Engineer: The target is a type II toxin-antitoxin system HicB family antitoxin from Ignavibacteriota, possibly one domain of the full protein.
Target sequence: MEYLIIIEKSKTGYSAYPPDLPGVGVTGKTKKLVLALIKEAIEFHLEDIYSSGKKIPKPKNEAATVTVKIKAA
Starting binder, an 84-residue minibinder: SNYFVQEAEEYANRFATDPQKAIIYEKARRLQDLVDNSPDPEAITDDEVLEVVADIEDEKLKERMEFWAKFEFRRLMRELRRRR

The predicted pose of the binder on its target:
């Protein structure tokens, strides 16, 4: 099962969160660390959902890119 | 020396609005006190951790803080165990 992850770089490091799992998010100094942490965080969260008898949200978000033209003055 | 306080700064800067930051910092300090005052931090239960954030009125912030508190607590206990 694959969840989309949004990764953002900041002045102090990286953050990551899965749009399909509200409340889940992690921060870390490097992209490698943040990717490991978000995987662990999602697994932890899904175990908590399952043990409480709740339905695991299905992954439904996807990412895309578009090429745009920027008109210069 | 303050795991929860240090982790809370990065988390709040990334995931919280300015009004929410004060709440996050307060709860992080209380989580730190819970660990620092415990004779056996590894025996602290999820219920004790969740009690720290139980009075948050904003349900979305409360949901985030419940996740964050449990997840960061698990990480800290793993680090403490590794150091023994």
């Amino acid at each position: 099962m694959e969840y989309l992850i949004i990764i953002e770089k900041s002045k102090t490091g990286y953050s990551a969160y899965p749009p399909d799992l509200p409340g889940v998010g992690v921060t870390g100094k490097t992209k490698k660390l943040v990717l490991a942490l978000i995987k662990e965080a999602i697994e932890f969260h899904l175990e908590d959902i399952y043990s409480s008898g709740k339905k695991i949200p299905k992954p439904k978000n996807e990412a895309a890119t578009v090429t745009v033209k920027i008109k210069a003055a | 020396s303050n795991y929860f306080v240090q982790e809370a700064e990065e988390y709040a800067n990334r995931f919280a609005t300015d009004p929410q930051k004060a709440i996050i910092y307060e709860k992080a300090r209380r989580l730190q006190d819970l660990v620092d005052n415990s004779p056996d931090p590894e025996a602290i239960t999820d219920d004790e951790v969740l009690e720290v954030v139980a009075d948050i009125e904003d349900e979305k912030l409360k949901e985030r803080m419940e996740f964050w508190a449990k997840f960061e607590f698990r990480r800290l206990m793993r680090e403490l165990r590794r150091r023994r």
Every structure and every binding outcome discussed here is computed, not measured in a laboratory.

Engineer: The first mutant carries Arg14→Ala in the binder's helix 1 plus Glu63→Gln in its helix 4. How does its affinity for the target compare with the template's?

Analyst: Much higher, by prediction, so this mutant becomes the template. In the starting design, binder Arg14 forms a salt bridge with target Glu8 and a hydrogen bond to target Ser15, and packs against Ser15 and Thr27. Ala14 keeps only faint contact with those last two. At the other site, Glu63 grazes target Pro22, whereas Gln63 packs against it, and binder Phe67 also picks up target Gly23. The losses at 14 don't explain a gain, and the two substitutions aren't separated, so the cause stays open.

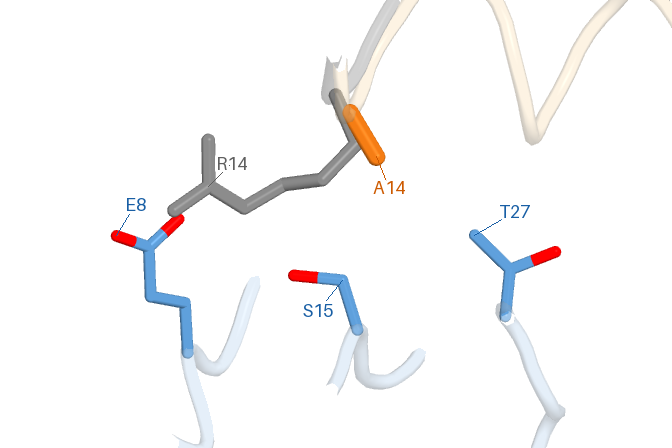
Binder substitution Arg14→Ala, with the old side chain in gray, the new one in orange and target residues Glu8, Ser15 and Thr27 in blue. Here and below, any dashes link polar atoms that lie close in one sampled model; the description keeps to bonds found in a majority of the models.

Engineer: Next, Lys70→Asn + Arg78→Asn, both in helix 4. What happens to complex formation?

Analyst: It is predicted to be strongly disfavoured, and the template stays. There, binder Lys70 packs on target Phe44 and pairs with Asp48, while binder Arg78 forms a salt bridge with target Glu40. The mutant yields no pose reliable enough to read new contacts from. A likely reason is charge: asparagine is neutral, so neither acidic target residue keeps its partner.

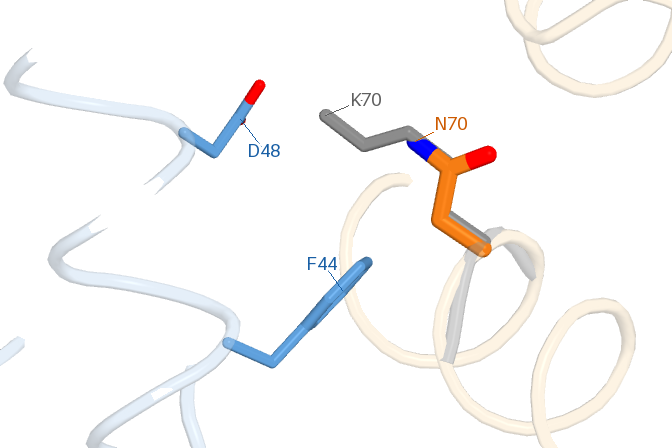
Binder substitution Lys70→Asn, laid onto the earlier design's pose, with target residues Phe44 and Asp48.

Engineer: Now Glu10→Leu + Phe15→Tyr in helix 1, with Lys70→Arg + Arg74→Met in helix 4. Does this make a weaker binder?

Analyst: Yes, plainly weaker by prediction, so the template is kept. Phe15 in the template packs on target Ser15, Tyr17, Gly25 and Val26. Tyr15 gives up Tyr17 and the packing on Val26, but touches Thr27 and hydrogen-bonds to the backbone of Ala16 and Val26. Arg70 retains both the Phe44 contact and the Asp48 salt bridge, Met74 still packs on Phe44, and Leu10 packs on Thr12. Binder Asn13 gains a hydrogen bond to Thr12, Gln63 reaches Gly23, and Phe67 loses His45. The reduced hydrophobic packing at 15 may matter, though four substitutions arrive together.

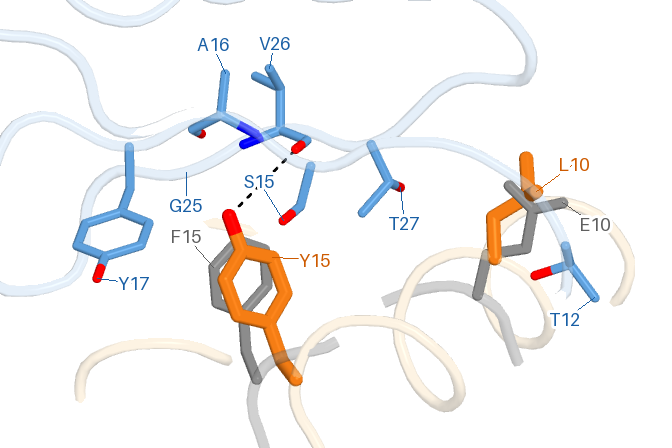
Binder substitutions Phe15→Tyr and Glu10→Leu, with target residues Thr12, Ser15, Ala16, Tyr17, Gly25, Val26 and Thr27.

Engineer: The following mutant combines Thr17→Ser, in a loop, with Gln63→Lys + Phe67→Tyr + Glu72→Trp in helix 4. How does it perform against the template?

Analyst: It probably underperforms by a wide margin, and the template stands. Phe67 in the template packs on target Gly23, Val24, Ala41, Phe44 and His45; Tyr67 holds only His45. Lys63 gives up Pro22 and sits near target Lys54, where like charges should repel. There are gains: Trp72 packs on Leu37, binder Arg75 pairs with Glu40, and Glu10 packs on Thr27. Phe71, however, loses Val26, and position 17 has no steady contact before or after. The new contacts evidently don't compensate in the prediction.

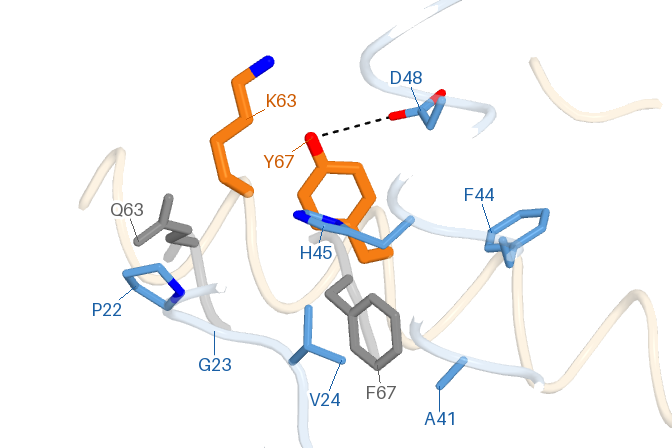
Binder substitutions Phe67→Tyr and Gln63→Lys, with target residues Pro22, Gly23, Val24, Ala41, Phe44, His45 and Asp48.

Engineer: Consider Ala14→Ile in helix 1, with Gln63→Ile + Phe71→Leu + Arg78→Gln in helix 4. Where does the affinity go?

Analyst: Far lower, according to the prediction; the template is unchanged. Before the substitutions, Ala14 lightly touches target Ser15 and Thr27, Gln63 packs on Pro22, Phe71 packs on Val26, Glu40, Ala41 and Phe44, and Arg78 pairs with Glu40. The model can't place the mutant with confidence, so its contacts stay unknown. One plausible contributor is Gln78, which is polar but uncharged and can't replace the salt bridge.

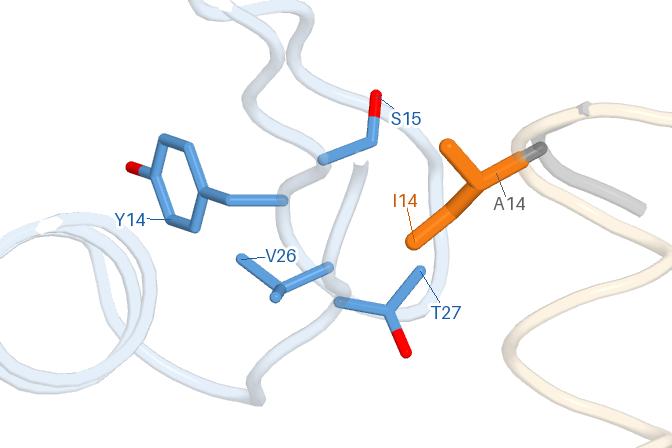
Binder substitution Ala14→Ile, laid onto the earlier design's pose, with target residues Tyr14, Ser15, Val26 and Thr27.

Engineer: What about Phe15→Leu in helix 1 plus Arg64→His in helix 4? Is the complex favoured?

Analyst: No, its formation is predicted to be strongly disfavoured, and the template remains. Leu15 has no steady target contact, so the packing on Ser15, Tyr17, Gly25 and Val26 disappears. His64 still packs on target Gly23, as Arg64 does. Glu10 gains Lys29 and Gln63 gains Gly23. The contacts point towards position 15, where leucine is smaller than phenylalanine and lacks its aromatic ring, but the pair isn't tested separately.

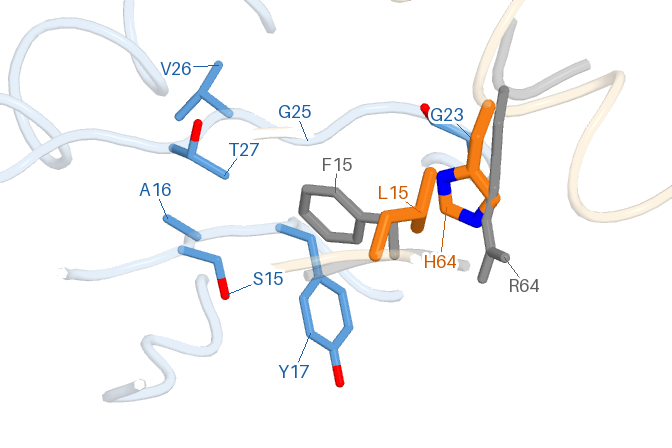
Binder substitutions Phe15→Leu and Arg64→His, with target residues Ser15, Ala16, Tyr17, Gly23, Gly25, Val26 and Thr27.

Engineer: Next come Glu42→Leu, in a loop, and Arg64→Gln + Arg74→His in helix 4. Does this mutant bind more weakly?

Analyst: No, it is predicted to bind more strongly, by a plain margin, and becomes the new template. The contacts don't show why. Position 42 has no steady contact with the target either way, Gln64 only grazes Gly23 where Arg64 packs on it, and His74 keeps Arg74's packing on target Phe44. Binder Phe67 even loses Phe44. What can be said is that 64 and 74 tolerate losing their arginines in this combination.

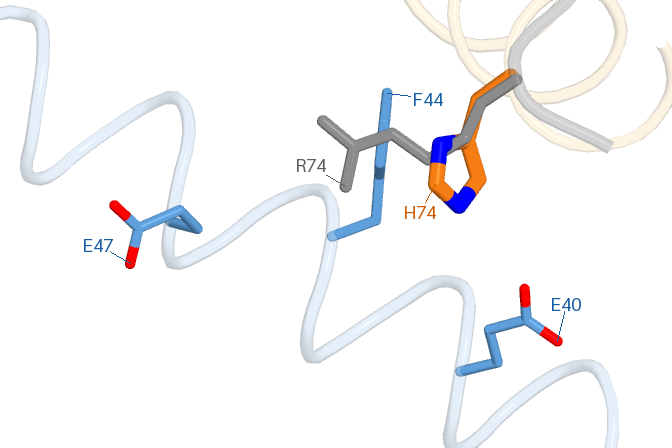
Binder substitution Arg74→His, with target residues Glu40, Phe44 and Glu47.

Engineer: On that new template, take Glu10→Asp in helix 1 with Lys70→Tyr + Phe71→Tyr + Arg75→Lys in helix 4. How does it compare?

Analyst: It probably falls far short, so the template is retained. There, Glu10 hydrogen-bonds to target Thr12 and packs on Thr27; Lys70 packs on Phe44 and pairs with Asp48; Phe71 covers Val26, Leu37, Glu40, Ala41 and Phe44; Arg75 packs on Leu37. No dependable pose emerges for the mutant. Tyr70 may be part of the problem, since it carries no positive charge to offer Asp48.

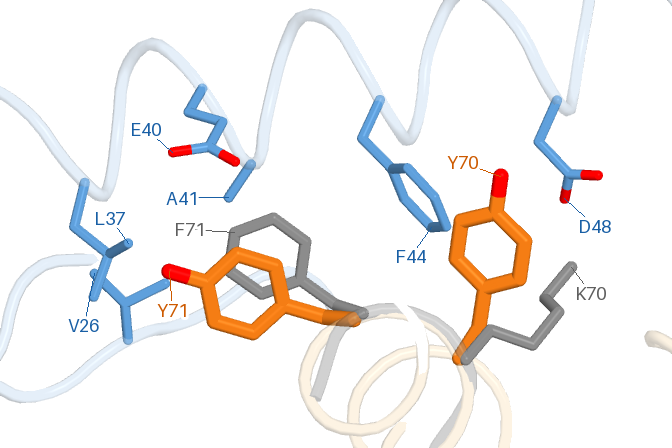
Binder substitutions Phe71→Tyr and Lys70→Tyr, laid onto the earlier design's pose, with target residues Val26, Leu37, Glu40, Ala41, Phe44 and Asp48.

Engineer: Now four in helix 4: Phe67→Tyr + Lys70→Ala + His74→Phe + Arg78→Lys. What is the effect on affinity?

Analyst: A large predicted drop; the template holds. The binder also docks differently. Tyr67 now packs on target Val26, Leu37, Ala41 and Phe44 and hydrogen-bonds to Glu40, largely the set of residues Phe71 covers in the template. Ala70 merely brushes Thr27, Phe74 moves from Phe44 to Glu8, Ser10, Tyr14, Ser15 and Thr27, and Lys78 pairs with Glu8 instead of Glu40. Alanine's lack of charge removes the Asp48 salt bridge, which may help the original pose slip.

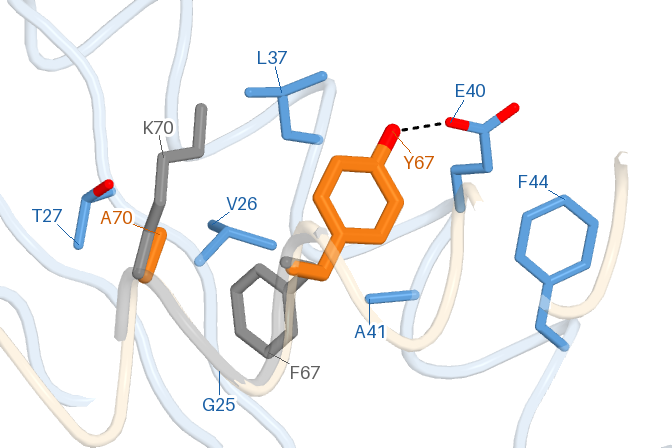
Binder substitutions Phe67→Tyr and Lys70→Ala, with the old binder laid onto the new pose and target residues Gly25, Val26, Thr27, Leu37, Glu40, Ala41 and Phe44.

Engineer: Then Glu10→Asp + Phe15→Ser in helix 1, with His74→Phe in helix 4. Does the complex still form?

Analyst: Its formation is predicted to be strongly disfavoured, and the template stays in place. The pose shifts. Asp10 loses the hydrogen bond to target Thr12 and barely meets Thr27, while Ser15 has none of Phe15's contacts. Phe74 still packs on Phe44, and Phe67 regains that residue. Serine is small and polar, so it probably can't replace the aromatic packing at 15, though Asp10 may contribute too.

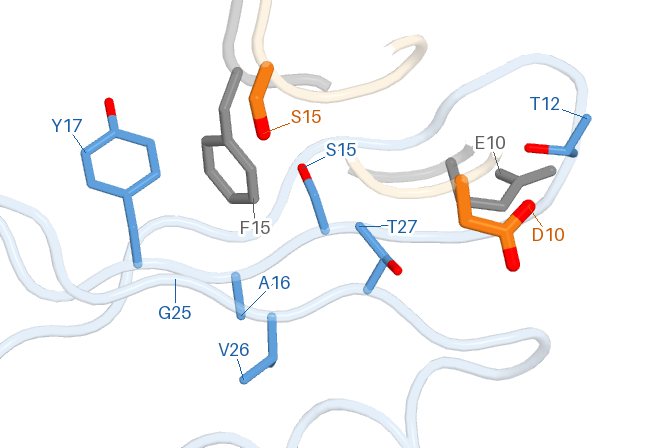
Binder substitutions Phe15→Ser and Glu10→Asp, with target residues Thr12, Ser15, Ala16, Tyr17, Gly25, Val26 and Thr27.

Engineer: Next, Asn13→Asp in helix 1 plus Asp33→Ala in helix 2. Is this a weaker binder?

Analyst: No, binding is predicted to be about the same, and the template is not replaced. Asn13 has no steady target contact; Asp13 lightly touches Ser10 and Lys11. Position 33 makes no steady contact before or after, and Glu10 loses its hydrogen bond to Thr12. With changes this modest, a near-level result is unsurprising.

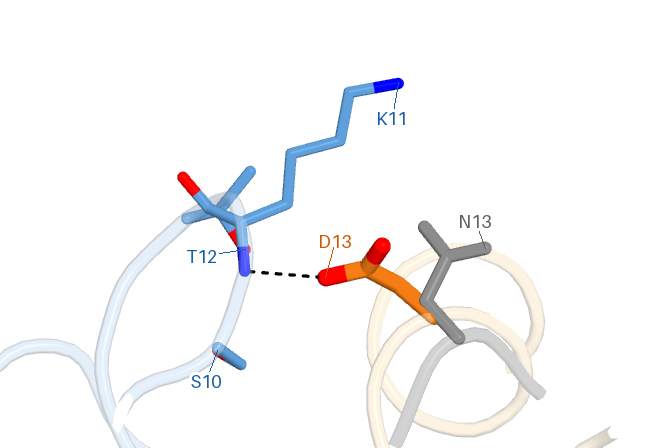
Binder substitution Asn13→Asp, with target residues Ser10, Lys11 and Thr12.

Engineer: Back to helix 4 for Gln63→Glu + Phe71→Leu + Arg78→Glu. How does that mutant fare?

Analyst: It probably does much worse than the template, which stays. The template's Gln63 packs on target Pro22, Phe71 packs on Val26, Leu37, Glu40, Ala41 and Phe44, and Arg78 pairs with Glu40. The mutant's pose is too uncertain to interpret. Glu78 would bring a negative charge to a site used to contact another glutamate, so repulsion is a reasonable suspicion.

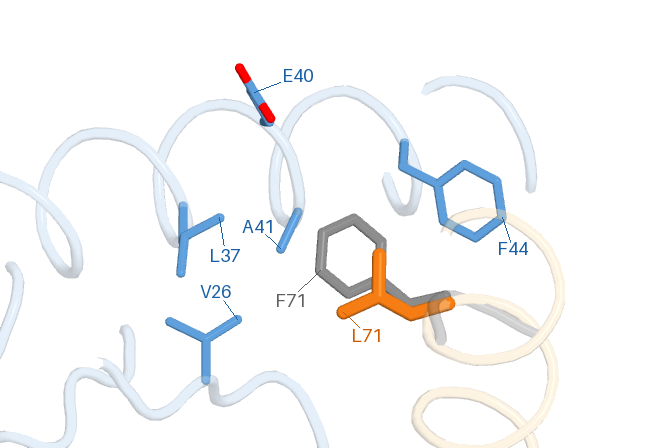
Binder substitution Phe71→Leu, with target residues Val26, Leu37, Glu40, Ala41 and Phe44.

Engineer: Another helix 4 set: Gln63→Asn + Phe67→Tyr + Lys70→Leu + Arg75→Lys. Higher or lower affinity?

Analyst: Much lower, as predicted, leaving the template as it is. At stake are Gln63's packing on target Pro22, Phe67's on Gly23, Val24, Ala41 and His45, Lys70's contact with Phe44 and salt bridge to Asp48, and Arg75's packing on Leu37. No trustworthy replacement pose is available. Leu70 is hydrophobic but uncharged, so losing the Asp48 pairing is one likely cost among several.

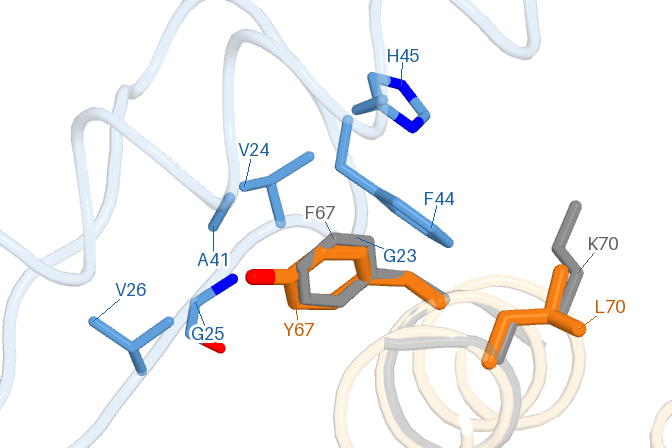
Binder substitutions Phe67→Tyr and Lys70→Leu, laid onto the earlier design's pose, with target residues Gly23, Val24, Gly25, Val26, Ala41, Phe44 and His45.

Engineer: And Ala14→Glu + Phe15→Tyr in helix 1, joined by Phe67→Tyr + Arg78→Ile in helix 4?

Analyst: Complex formation is again predicted to be strongly disfavoured, and the template is kept. The mutant disturbs Ala14's light touch on target Ser15 and Thr27, both phenylalanine packing sites, and Arg78's salt bridge to Glu40. How it would sit instead can't be told from the prediction. Isoleucine has no charge with which to answer Glu40, a probable but not isolated cause.

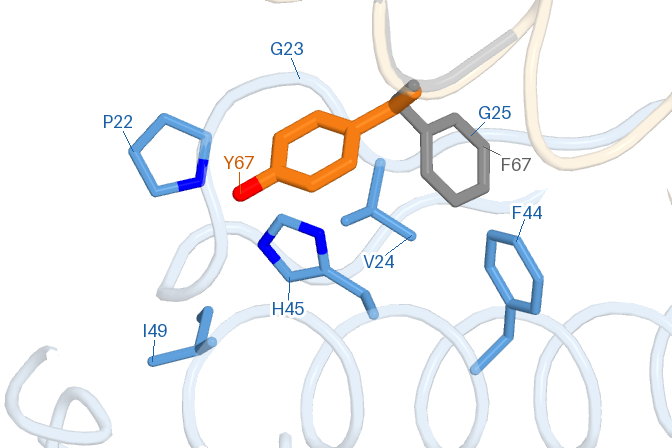
Binder substitution Phe67→Tyr, laid onto the earlier design's pose, with target residues Pro22, Gly23, Val24, Gly25, Phe44, His45 and Ile49.

Engineer: Now Phe71→Ser + His74→Phe + Arg75→Leu + Arg78→Lys, all in helix 4. Does this weaken the binder?

Analyst: Yes, greatly, by prediction, and the template survives. Phe71 packs on target Val26, Leu37, Glu40, Ala41 and Phe44, His74 on Phe44, and Arg75 on Leu37, while Arg78 pairs with Glu40. The mutant has no confidently modelled contacts. Lys78 keeps its positive charge, so charge loss there isn't the explanation; small, polar Ser71 more plausibly sacrifices hydrophobic packing.

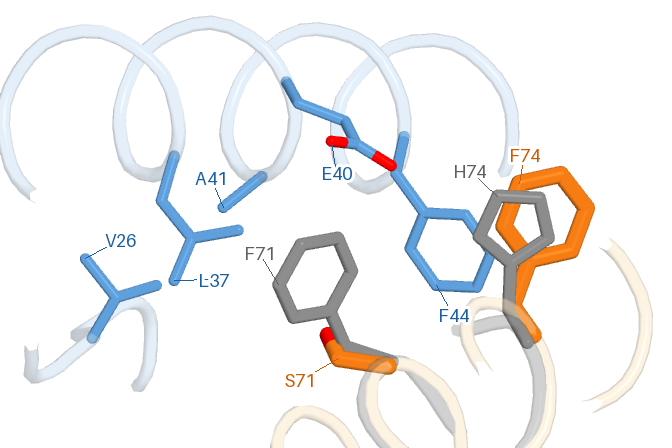
Binder substitutions Phe71→Ser and His74→Phe, laid onto the earlier design's pose, with target residues Val26, Leu37, Glu40, Ala41 and Phe44.

Engineer: Then Glu10→Met + Asn13→Asp in helix 1, Ala54→Ser in helix 3 and Glu59→Pro in helix 4. How does this one rate?

Analyst: It probably outperforms the template by a plain margin, and replaces it. Met10 gives up Glu10's hydrogen bond to target Thr12 but packs on Thr27, Gly28 and Lys29. Asp13 hydrogen-bonds to Ser10 and Thr12 and to the backbone of Lys11 and Thr12, and packs on Lys11, whose opposite charge may help. Phe15 adds Thr27 and Gln63 adds Gly23. Positions 54 and 59 have no steady target contact, so any effect of theirs is invisible here.

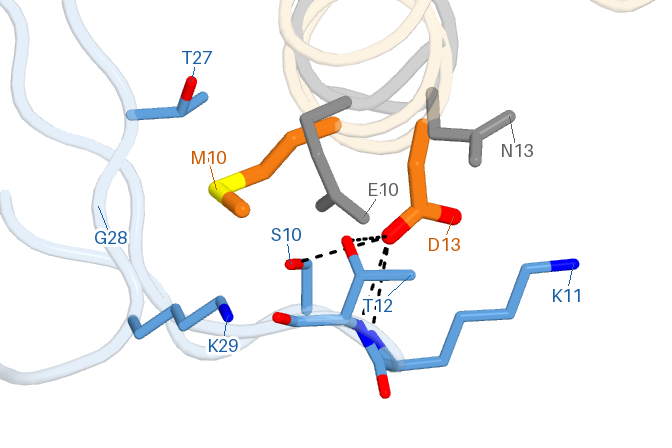
Binder substitutions Glu10→Met and Asn13→Asp, with target residues Ser10, Lys11, Thr12, Thr27, Gly28 and Lys29.

Engineer: That is the last mutant. Which design finishes best?

Analyst: This latest one, predicted to bind far better than the starting design, with a confidently modelled interface.
Final binder sequence: SNYFVQEAEMYADAFATDPQKAIIYEKARRLQDLVDNSPDPLAITDDEVLEVVSDIEDPKLKQQMEFWAKFEFHRLMRELRRRR

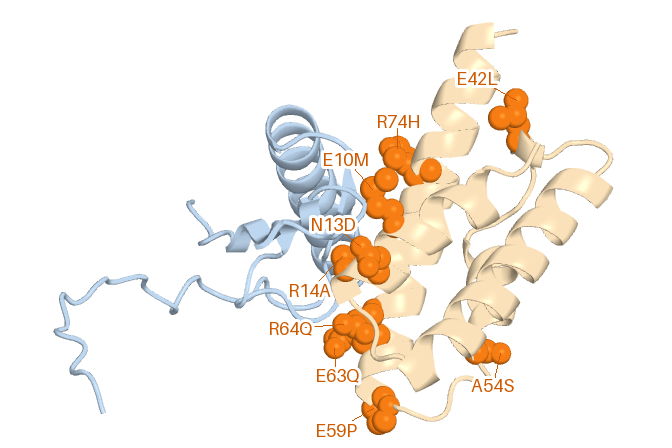
The whole final complex, with the target in pale blue, the binder in pale orange and the side chains that differ from the start as orange spheres.

Engineer: So what does this target want from a binder?

Analyst: The predictions favor three phenylalanines. Phe15 packs against target residues from Ser15 to Thr27, Phe67 against Gly23, Val24, Ala41 and His45, and Phe71 against Val26, Glu40, Ala41 and Phe44. Every mutant replacing one of them loses, including each one with tyrosine, although other substitutions are always present.

Around them, the target's acidic residues favor positive partners. Lys70 answers Asp48, and all its uncharged replacements sit in heavily losing mutants; arginine keeps the salt bridge, but in a mutant that is still weaker. Arg78 answers Glu40. Neutral or negative replacements there always lose, and lysine does no better in its two combinations, so charge alone may not suffice. Arg75, packing on Leu37, is also best left alone on present evidence.

Other positions are looser. His74 serves in place of arginine, and Gln64 is acceptable. Gln63 suits the Pro22 region, while glutamate, lysine, isoleucine and asparagine all appear in losing sets. Position 14 carries alanine in the best design; isoleucine and glutamate there come only with failures.

At the edge of helix 1, Met10 and Asp13 look useful together against the stretch from Ser10 to Lys29. Neither is proven alone: Leu10 sits in a losing mutant, and Asp13 without Met10 leaves predicted binding level. The advice is to protect the aromatic core and the two salt bridges, avoid uncharged side chains at 70 and 78, and test the edge substitutions singly.